The target is a bacterial mannose-6-phosphate isomerase type II C-terminal domain-containing protein.

Target sequence: MKFSSKHENIPEDEWVWGRETLVWGYEADHAYTLKILAPKVGREGCLSLQYHHQKSETWFVLSGQIWALMIQSGQIITRVMSKGDFQNLPTGTVHRMMAITEDAKVLESSTPDRHAADKSVPKDVVRLHCVHGRDCEEYEAPEGRLLVEKAILVTEEAIRQVELGHIPIEDGLDLLEGGSKINF

Starting minibinder sequence: MSTEEEKLQKVLNLFAEQLGFVKSPSAMTKALAFFGQQMIRYEDSEEEDKLAVLDEIAEELEDFYDEHIGR

Predicted complex (target, then binder):
Amino acid sequence: MKFSSKHENIPEDEWVWGRETLVWGYEADHAYTLKILAPKVGREGCLSLQYHHQKSETWFVLSGQIWALMIQSGQIITRVMSKGDFQNLPTGTVHRMMAITEDAKVLESSTPDRHAADKSVPKDVVRLHCVHGRDCEEYEAPEGRLLVEKAILVTEEAIRQVELGHIPIEDGLDLLEGGSKINF
Amino acid sequence: MSTEEEKLQKVLNLFAEQLGFVKSPSAMTKALAFFGQQMIRYEDSEEEDKLAVLDEIAEELEDFYDEHIGR
Repeated sequence: MKFSSKHENIPEDEWVWGRETLVWGYEADHAYTLKILAPKVGREGCLSLQYHHQKSETWFVLSGQIWALMIQSGQIITRVMSKGDFQNLPTGTVHRMMAITEDAKVLESSTPDRHAADKSVPKDVVRLHCVHGRDCEEYEAPEGRLLVEKAILVTEEAIRQVELGHIPIEDGLDLLEGGSKINF
Repeated sequence: MSTEEEKLQKVLNLFAEQLGFVKSPSAMTKALAFFGQQMIRYEDSEEEDKLAVLDEIAEELEDFYDEHIGR
């Protein structure tokens, strides 16, 4: 994909986990954002385990493969997403991704980040775990804390598999909602 | 900017403008998935076809929006 922003000083951020390009959504009146995520492979490229109070988002894999974790209906679901796969992540869904391949690129579109646009608005993101040691919060719902702990252990096994050159095992796919094929 | 780059930017701008009119998260998901498939189609096309494919994508984005997203 030769997709890049050529129009202005469109933000491209280098994060501990990889690169992020904000293609659209940098003006206050944009209804949705469009980003390109290029995570690193394995532990280095493992994004935060997190959810949003307001934001909902969709991932579409442009190239390569990613490992995705989400909690839906009290279940941990893990999937391997390849070129052409998509996944909707409604507000409040605990989620995480990690690149399996070096050429992984993900389109992300989401509702606006109101805190990014107006710092007087409270932060929308709740980071539950970071493999890079960034500050995290405890999951507010006590009954979900064991699921979060399990999701961290599941992530560690997936990281181990990827760093050995393996594709992680998928789990919970029979309960997956909002993903994969488009009927057009 | 090359002709190919100009056409690609037009496709990007068209999609970005259409995102401005999306009214629900489910419509956003459909729009992004359709757009992503078009970008894969462009990337996978032969070099000699890329300009024509970009023109087709622009038209199909407008058709998709009118039929599935709408105002």

All structures and binding outcomes here come from computation rather than measurement.

The first round makes E4→Q and T29→Q in the starting design, the initial baseline. Binder E4 has no lasting target contact, while T29 hydrogen-bonds to target T58 and N88 and lies against F86. Would the pair be worth keeping?

No, predicted binding declines sharply, and the binder cannot be placed reliably. Glutamine may be too long for the threonine's site, though the two replacements cannot be judged separately.

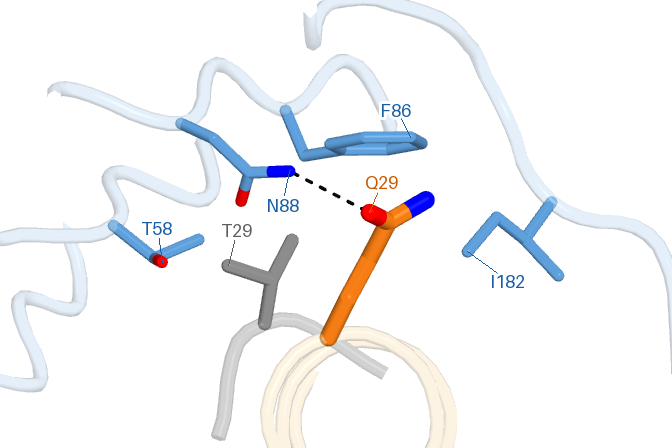
T29→Q near target T58, F86 and N88, with the old side chain gray, the new one orange and target residues blue. The close-ups each come from a single predicted structure, whose polar contacts are dashed; the text goes by what most predictions agree on, which may be fewer bonds.

Binder V11, in the first helix, makes no consistent contact with the target. Is it true that V11→I would impair recognition?

Not true; predicted recognition stays about level. Isoleucine also stays clear of the target, so its extra carbon probably has nothing to add. The baseline keeps valine.

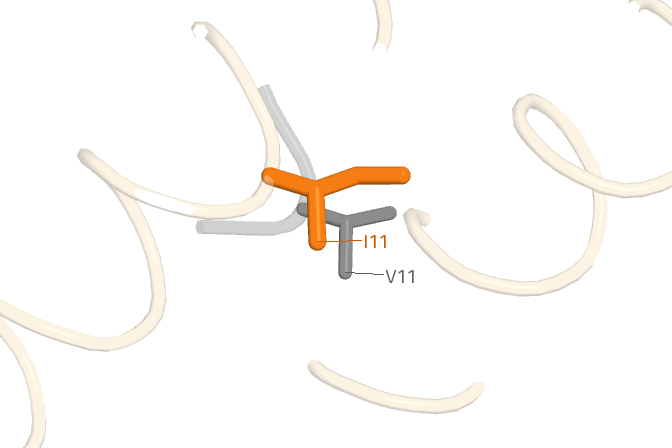
V11→I, with no target residue close enough to be drawn.

Binder Q37, in the second helix, rests against target F60. With Q37→N, is binding increased, decreased or unchanged?

Essentially unchanged in the prediction, and the baseline stands. The shorter asparagine still reaches F60, which suggests that this contact does not need glutamine's full length.

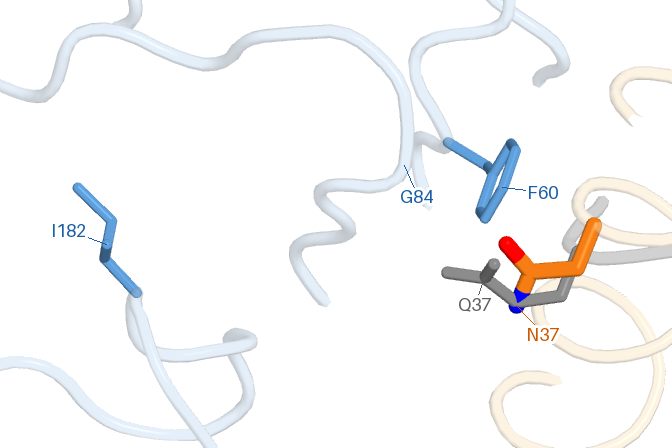
Q37→N near target F60, G84 and I182.

Binder L32 sits against target T58, F60, L107 and S109. True or false: L32→E changes binding very little?

False; predicted binding deteriorates greatly, and no dependable arrangement emerges. Burying a charge on this largely nonpolar strand surface would strip it of water with little compensation, a likely reason leucine suits it better.

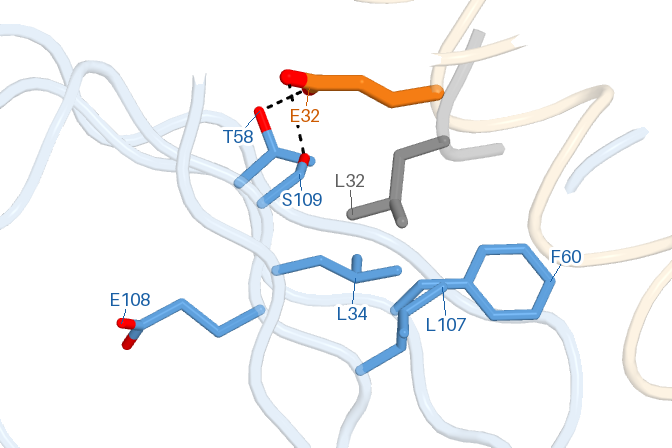
L32→E among target T58, F60, L107 and S109.

This round pairs L12→N with I40→L. Binder L12 touches target F3 and V23, and I40 touches target F60 and K83. Does the pair leave binding intact?

No, it severely impairs predicted binding, leaving the binder's position uncertain. Asparagine brings a polar group to a hydrophobic contact and leucine branches differently from isoleucine, so either could be responsible.

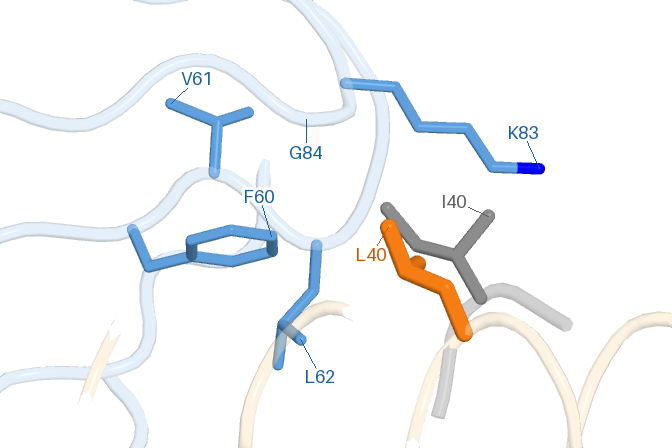
I40→L near target F60, L62 and K83.

Binder P25, at the start of the second helix, only grazes target Y32 and S56. Does P25→D weaken or strengthen the association?

It strengthens the predicted association and enters the baseline. D25 hydrogen-bonds to target Y32 and S56, and its backbone also bonds to Y32. Proline has neither a backbone NH nor a polar side chain, so these bonds plausibly explain the gain, even as binder T29 loses its bond to target N88.

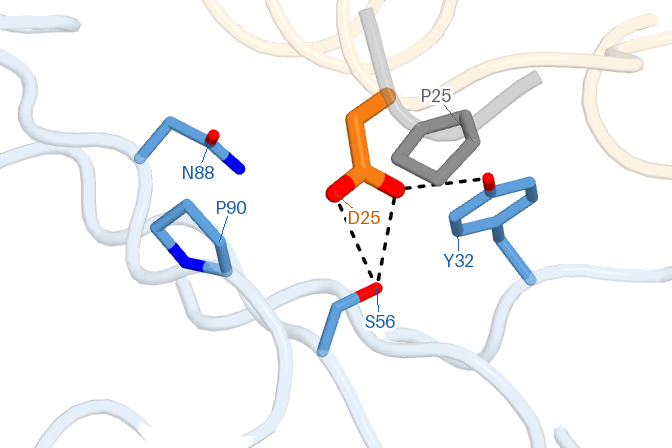
P25→D beside target Y32 and S56.

In the baseline, binder T29 hydrogen-bonds to target T58 and touches F86, while L32 lies on target T58, F60, L107 and S109. Would T29→N with L32→I be worth adopting?

No, predicted binding falls steeply. N29 bonds to target T58 and N88, and binder A33, F34 and F64 pick up target F184. However, I32 misses target F60, and binder D25 loses its bond to target S56. Those losses may outweigh the additions, though neither replacement is isolated.

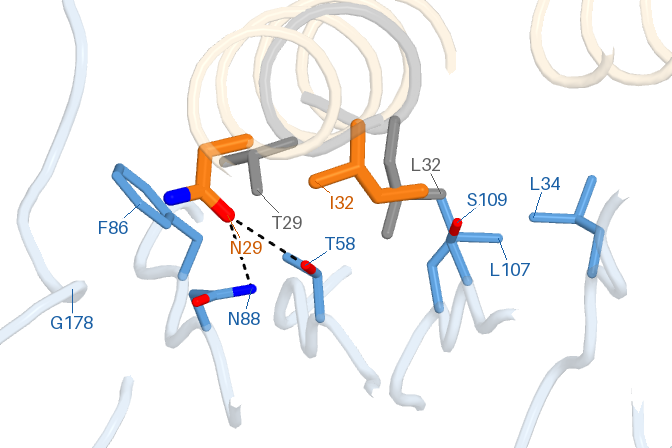
L32→I and T29→N near target T58, F86, N88, L107 and S109.

Binder L8 has no regular partner on the target, whereas I40 meets target F60, L62 and K83. Is it true that L8→T with I40→V would impair recognition?

True; predicted recognition is greatly impaired, with no convincing placement. Valine may fit the patch less well, or threonine may unsettle the first helix. Both pairs that alter I40 fare badly, but neither proves it is the cause.

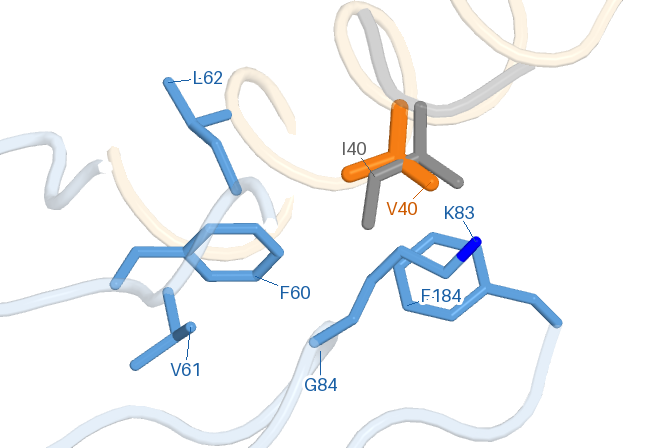
I40→V near target F60, L62 and K83.

Binder M28 nestles against target Y32 and S109. How would M28→L be classified: binding increased, decreased or unchanged?

Decreased, by a large predicted margin, and the modelled complex becomes unreliable. Both residues are hydrophobic, so shape probably matters: slender, flexible methionine may fit where branched leucine cannot.

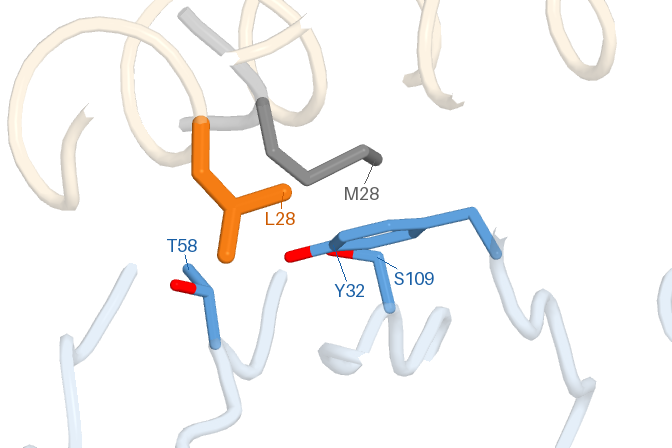
M28→L beside target Y32, T58 and S109.

Binder E43, late in the second helix, leans on target L62. True or false: compared with the baseline, E43→N makes little difference?

False; predicted binding deteriorates sharply, and the binder finds no settled position. The L62 contact alone hardly explains this, though glutamate's reach and negative charge may matter with target K105 nearby.

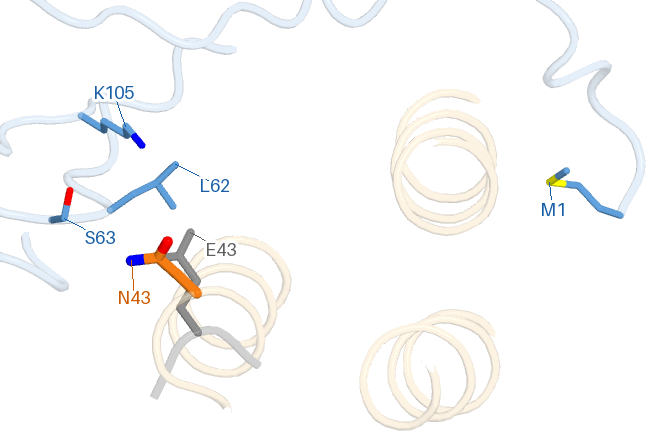
E43→N near target L62, S63 and K105.

The next round combines T29→R and E43→L. Binder T29 bonds to target T58 and touches F86, and E43 contacts target L62. Does binding stay intact?

No, it is heavily impaired in the prediction, with no trustworthy arrangement. Arginine may crowd the threonine's site, and leucine, like asparagine before it, removes the charge at binder position 43. Their shares of the loss are unknown.

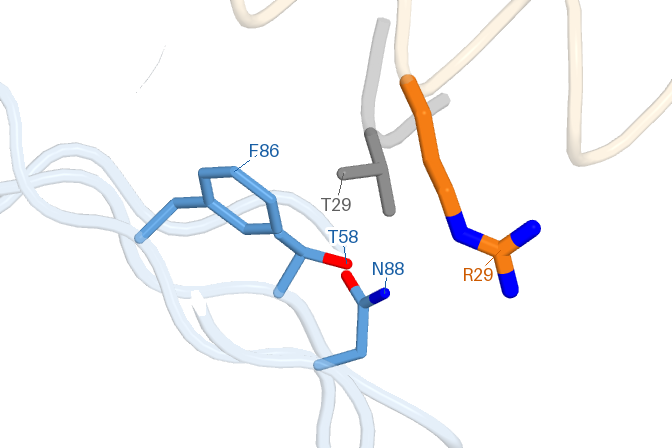
T29→R near target T58, F86 and N88.

In the first helix, binder Q9 touches target S4, and G20 has no persistent contact. Do Q9→N and G20→Q together weaken or strengthen the association?

They strengthen it in the prediction, and both join the baseline. N9 only brushes target S4 and E8, while Q20 lies against target W24 and hydrogen-bonds to the backbone of target Y32. Adding a side chain where glycine had none seems the likelier source of the gain, but it is not tested alone.

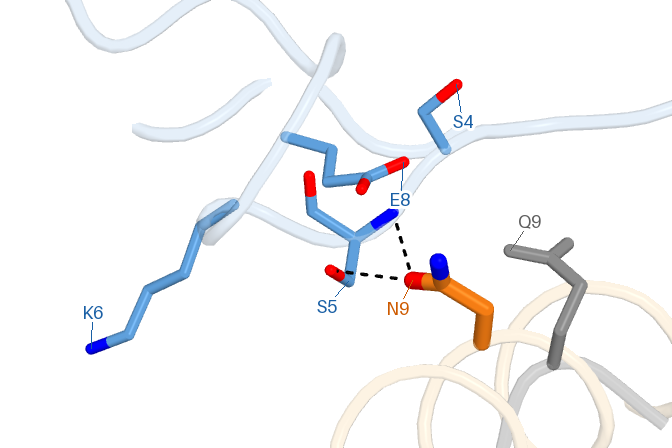
Q9→N near target S4, S5, K6 and E8.

Binder L32 covers target T58, F60, L107 and S109, and its neighbor A33 touches target F60 and I182. If L32→Y and A33→Y were adopted, would they be worth keeping?

No, predicted binding drops drastically, and the binder cannot be positioned with confidence. Adjacent aromatic rings are probably too bulky for the space between helix and sheet, though one might be enough to cause the loss.

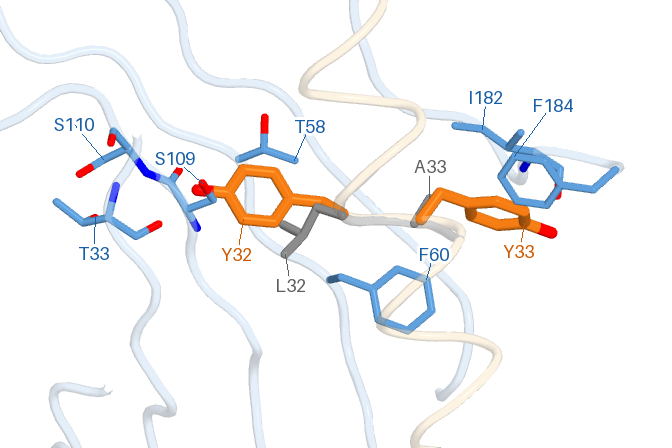
L32→Y and A33→Y, laid onto the earlier design's pose, near target T58, F60, S109 and I182.

Binder E43 now forms a salt bridge with target K105. Is it true that E43→S would impair recognition?

True; predicted recognition suffers greatly, and no reliable complex forms in the model. Serine is short and neutral, so it cannot keep that bridge. Every replacement tried here removes the charge and fares badly, pointing to a need for a long acidic side chain.

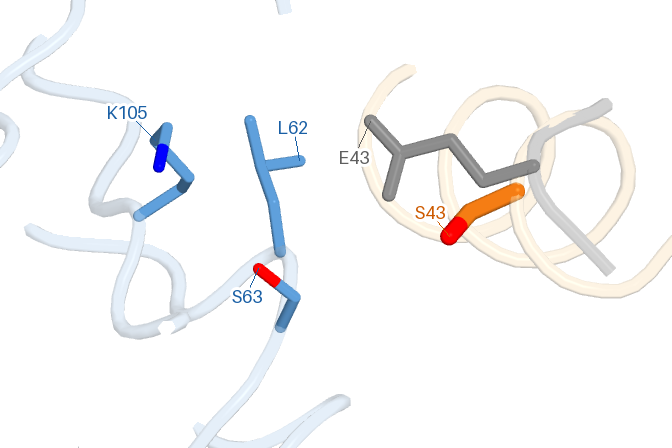
E43→S near target L62, S63 and K105.

Binder N9 skims target S4 and E8, while L32 still rests on target T58, F60, L107 and S109. With N9→D and L32→E, is binding increased, decreased or unchanged?

Greatly decreased in the prediction, with the placement again uncertain. L32→E alone does similar damage in an earlier round, so a buried charge could account for this result, and little can be learned about N9→D.

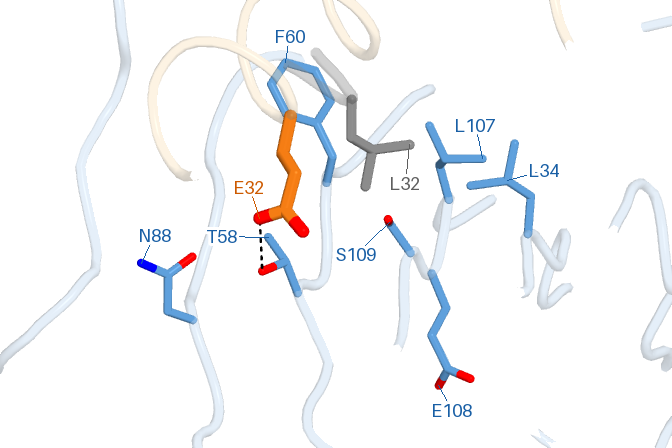
L32→E surrounded by target T58, F60, L107 and S109.

Binder A33 contacts target F60 and I182, and Q37 also meets F60. True or false: A33→V with Q37→K changes binding very little?

False; predicted binding improves, and the pair enters the baseline. V33 lies against target F60 and F86, while K37 makes only glancing contact with F60. A modestly larger hydrophobic group may fill the space by those rings better, though the credit cannot be assigned to valine alone.

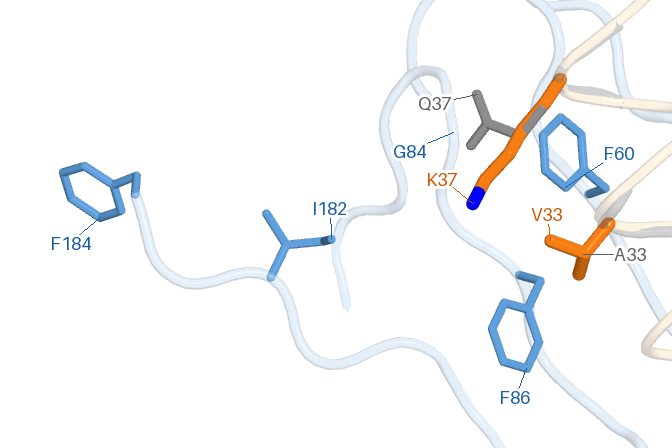
A33→V and Q37→K near target F60, F86 and I182.

In the current baseline, binder N9 hydrogen-bonds to the backbone of target E8 and touches I10, while A16 sits against target W24 and L34. Does N9→Y with A16→W leave binding intact?

No, it impairs predicted binding, so the baseline stands. Y9 touches target S4, W16 adds target V23 to alanine's contacts, and the binder shifts. Binder L12 trades target I10 and V23 for F3, and binder N13 loses its bond to the backbone of target H7. Despite some new contacts, one or both large rings may push the first helix out of a better fit.

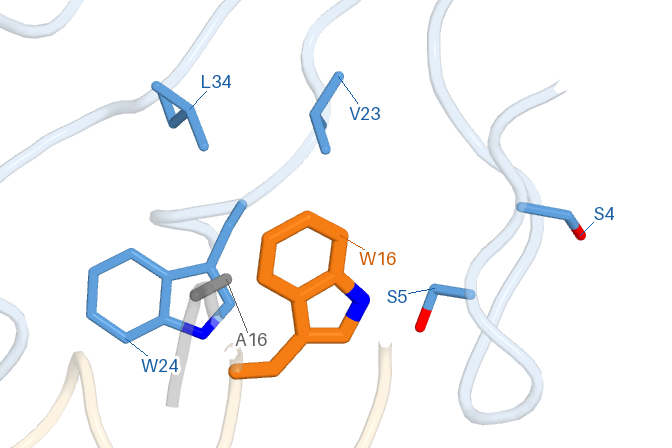
A16→W near target V23, W24 and L34.

The best design overall carries Q9→N, G20→Q, P25→D, A33→V and Q37→K, and is predicted to bind far better than the starting one.

Final sequence: MSTEEEKLNKVLNLFAEQLQFVKSDSAMTKALVFFGKQMIRYEDSEEEDKLAVLDEIAEELEDFYDEHIGR

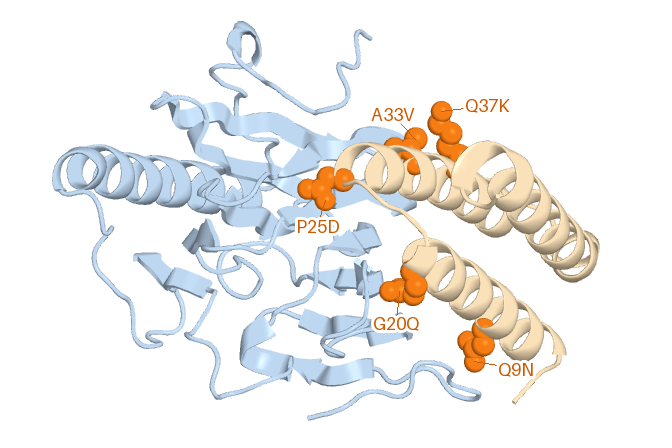
The final complex, with the target pale blue, the binder pale orange and side chains that differ from the start as orange spheres.

What, then, does this target want from a binder?

The predictions favor closely fitted hydrophobic side chains on the second helix: binder M28 against target Y32 and S109, L32 against target F60 and L107, and probably V33 and I40 around target F60. The first helix adds L12 by target I10 and V23, and a small A16 by target W24 and L34.

Around this core, they favor polar groups with specific partners. Binder D25 bonds to target Y32 and S56, Q20 to the backbone of target A31 and Y32, and T29 to target T58 and N88. Acidic E43 and D44 pair with target K105 and K83 respectively, although D44 is never varied.

The predictions argue against a charge at binder position 32, leucine at 28 and a neutral residue at 43. Paired replacements also suggest avoiding large rings at binder positions 9, 16, 32 and 33 and long side chains at 29. Binder positions 11 and 37 appear to tolerate conservative changes.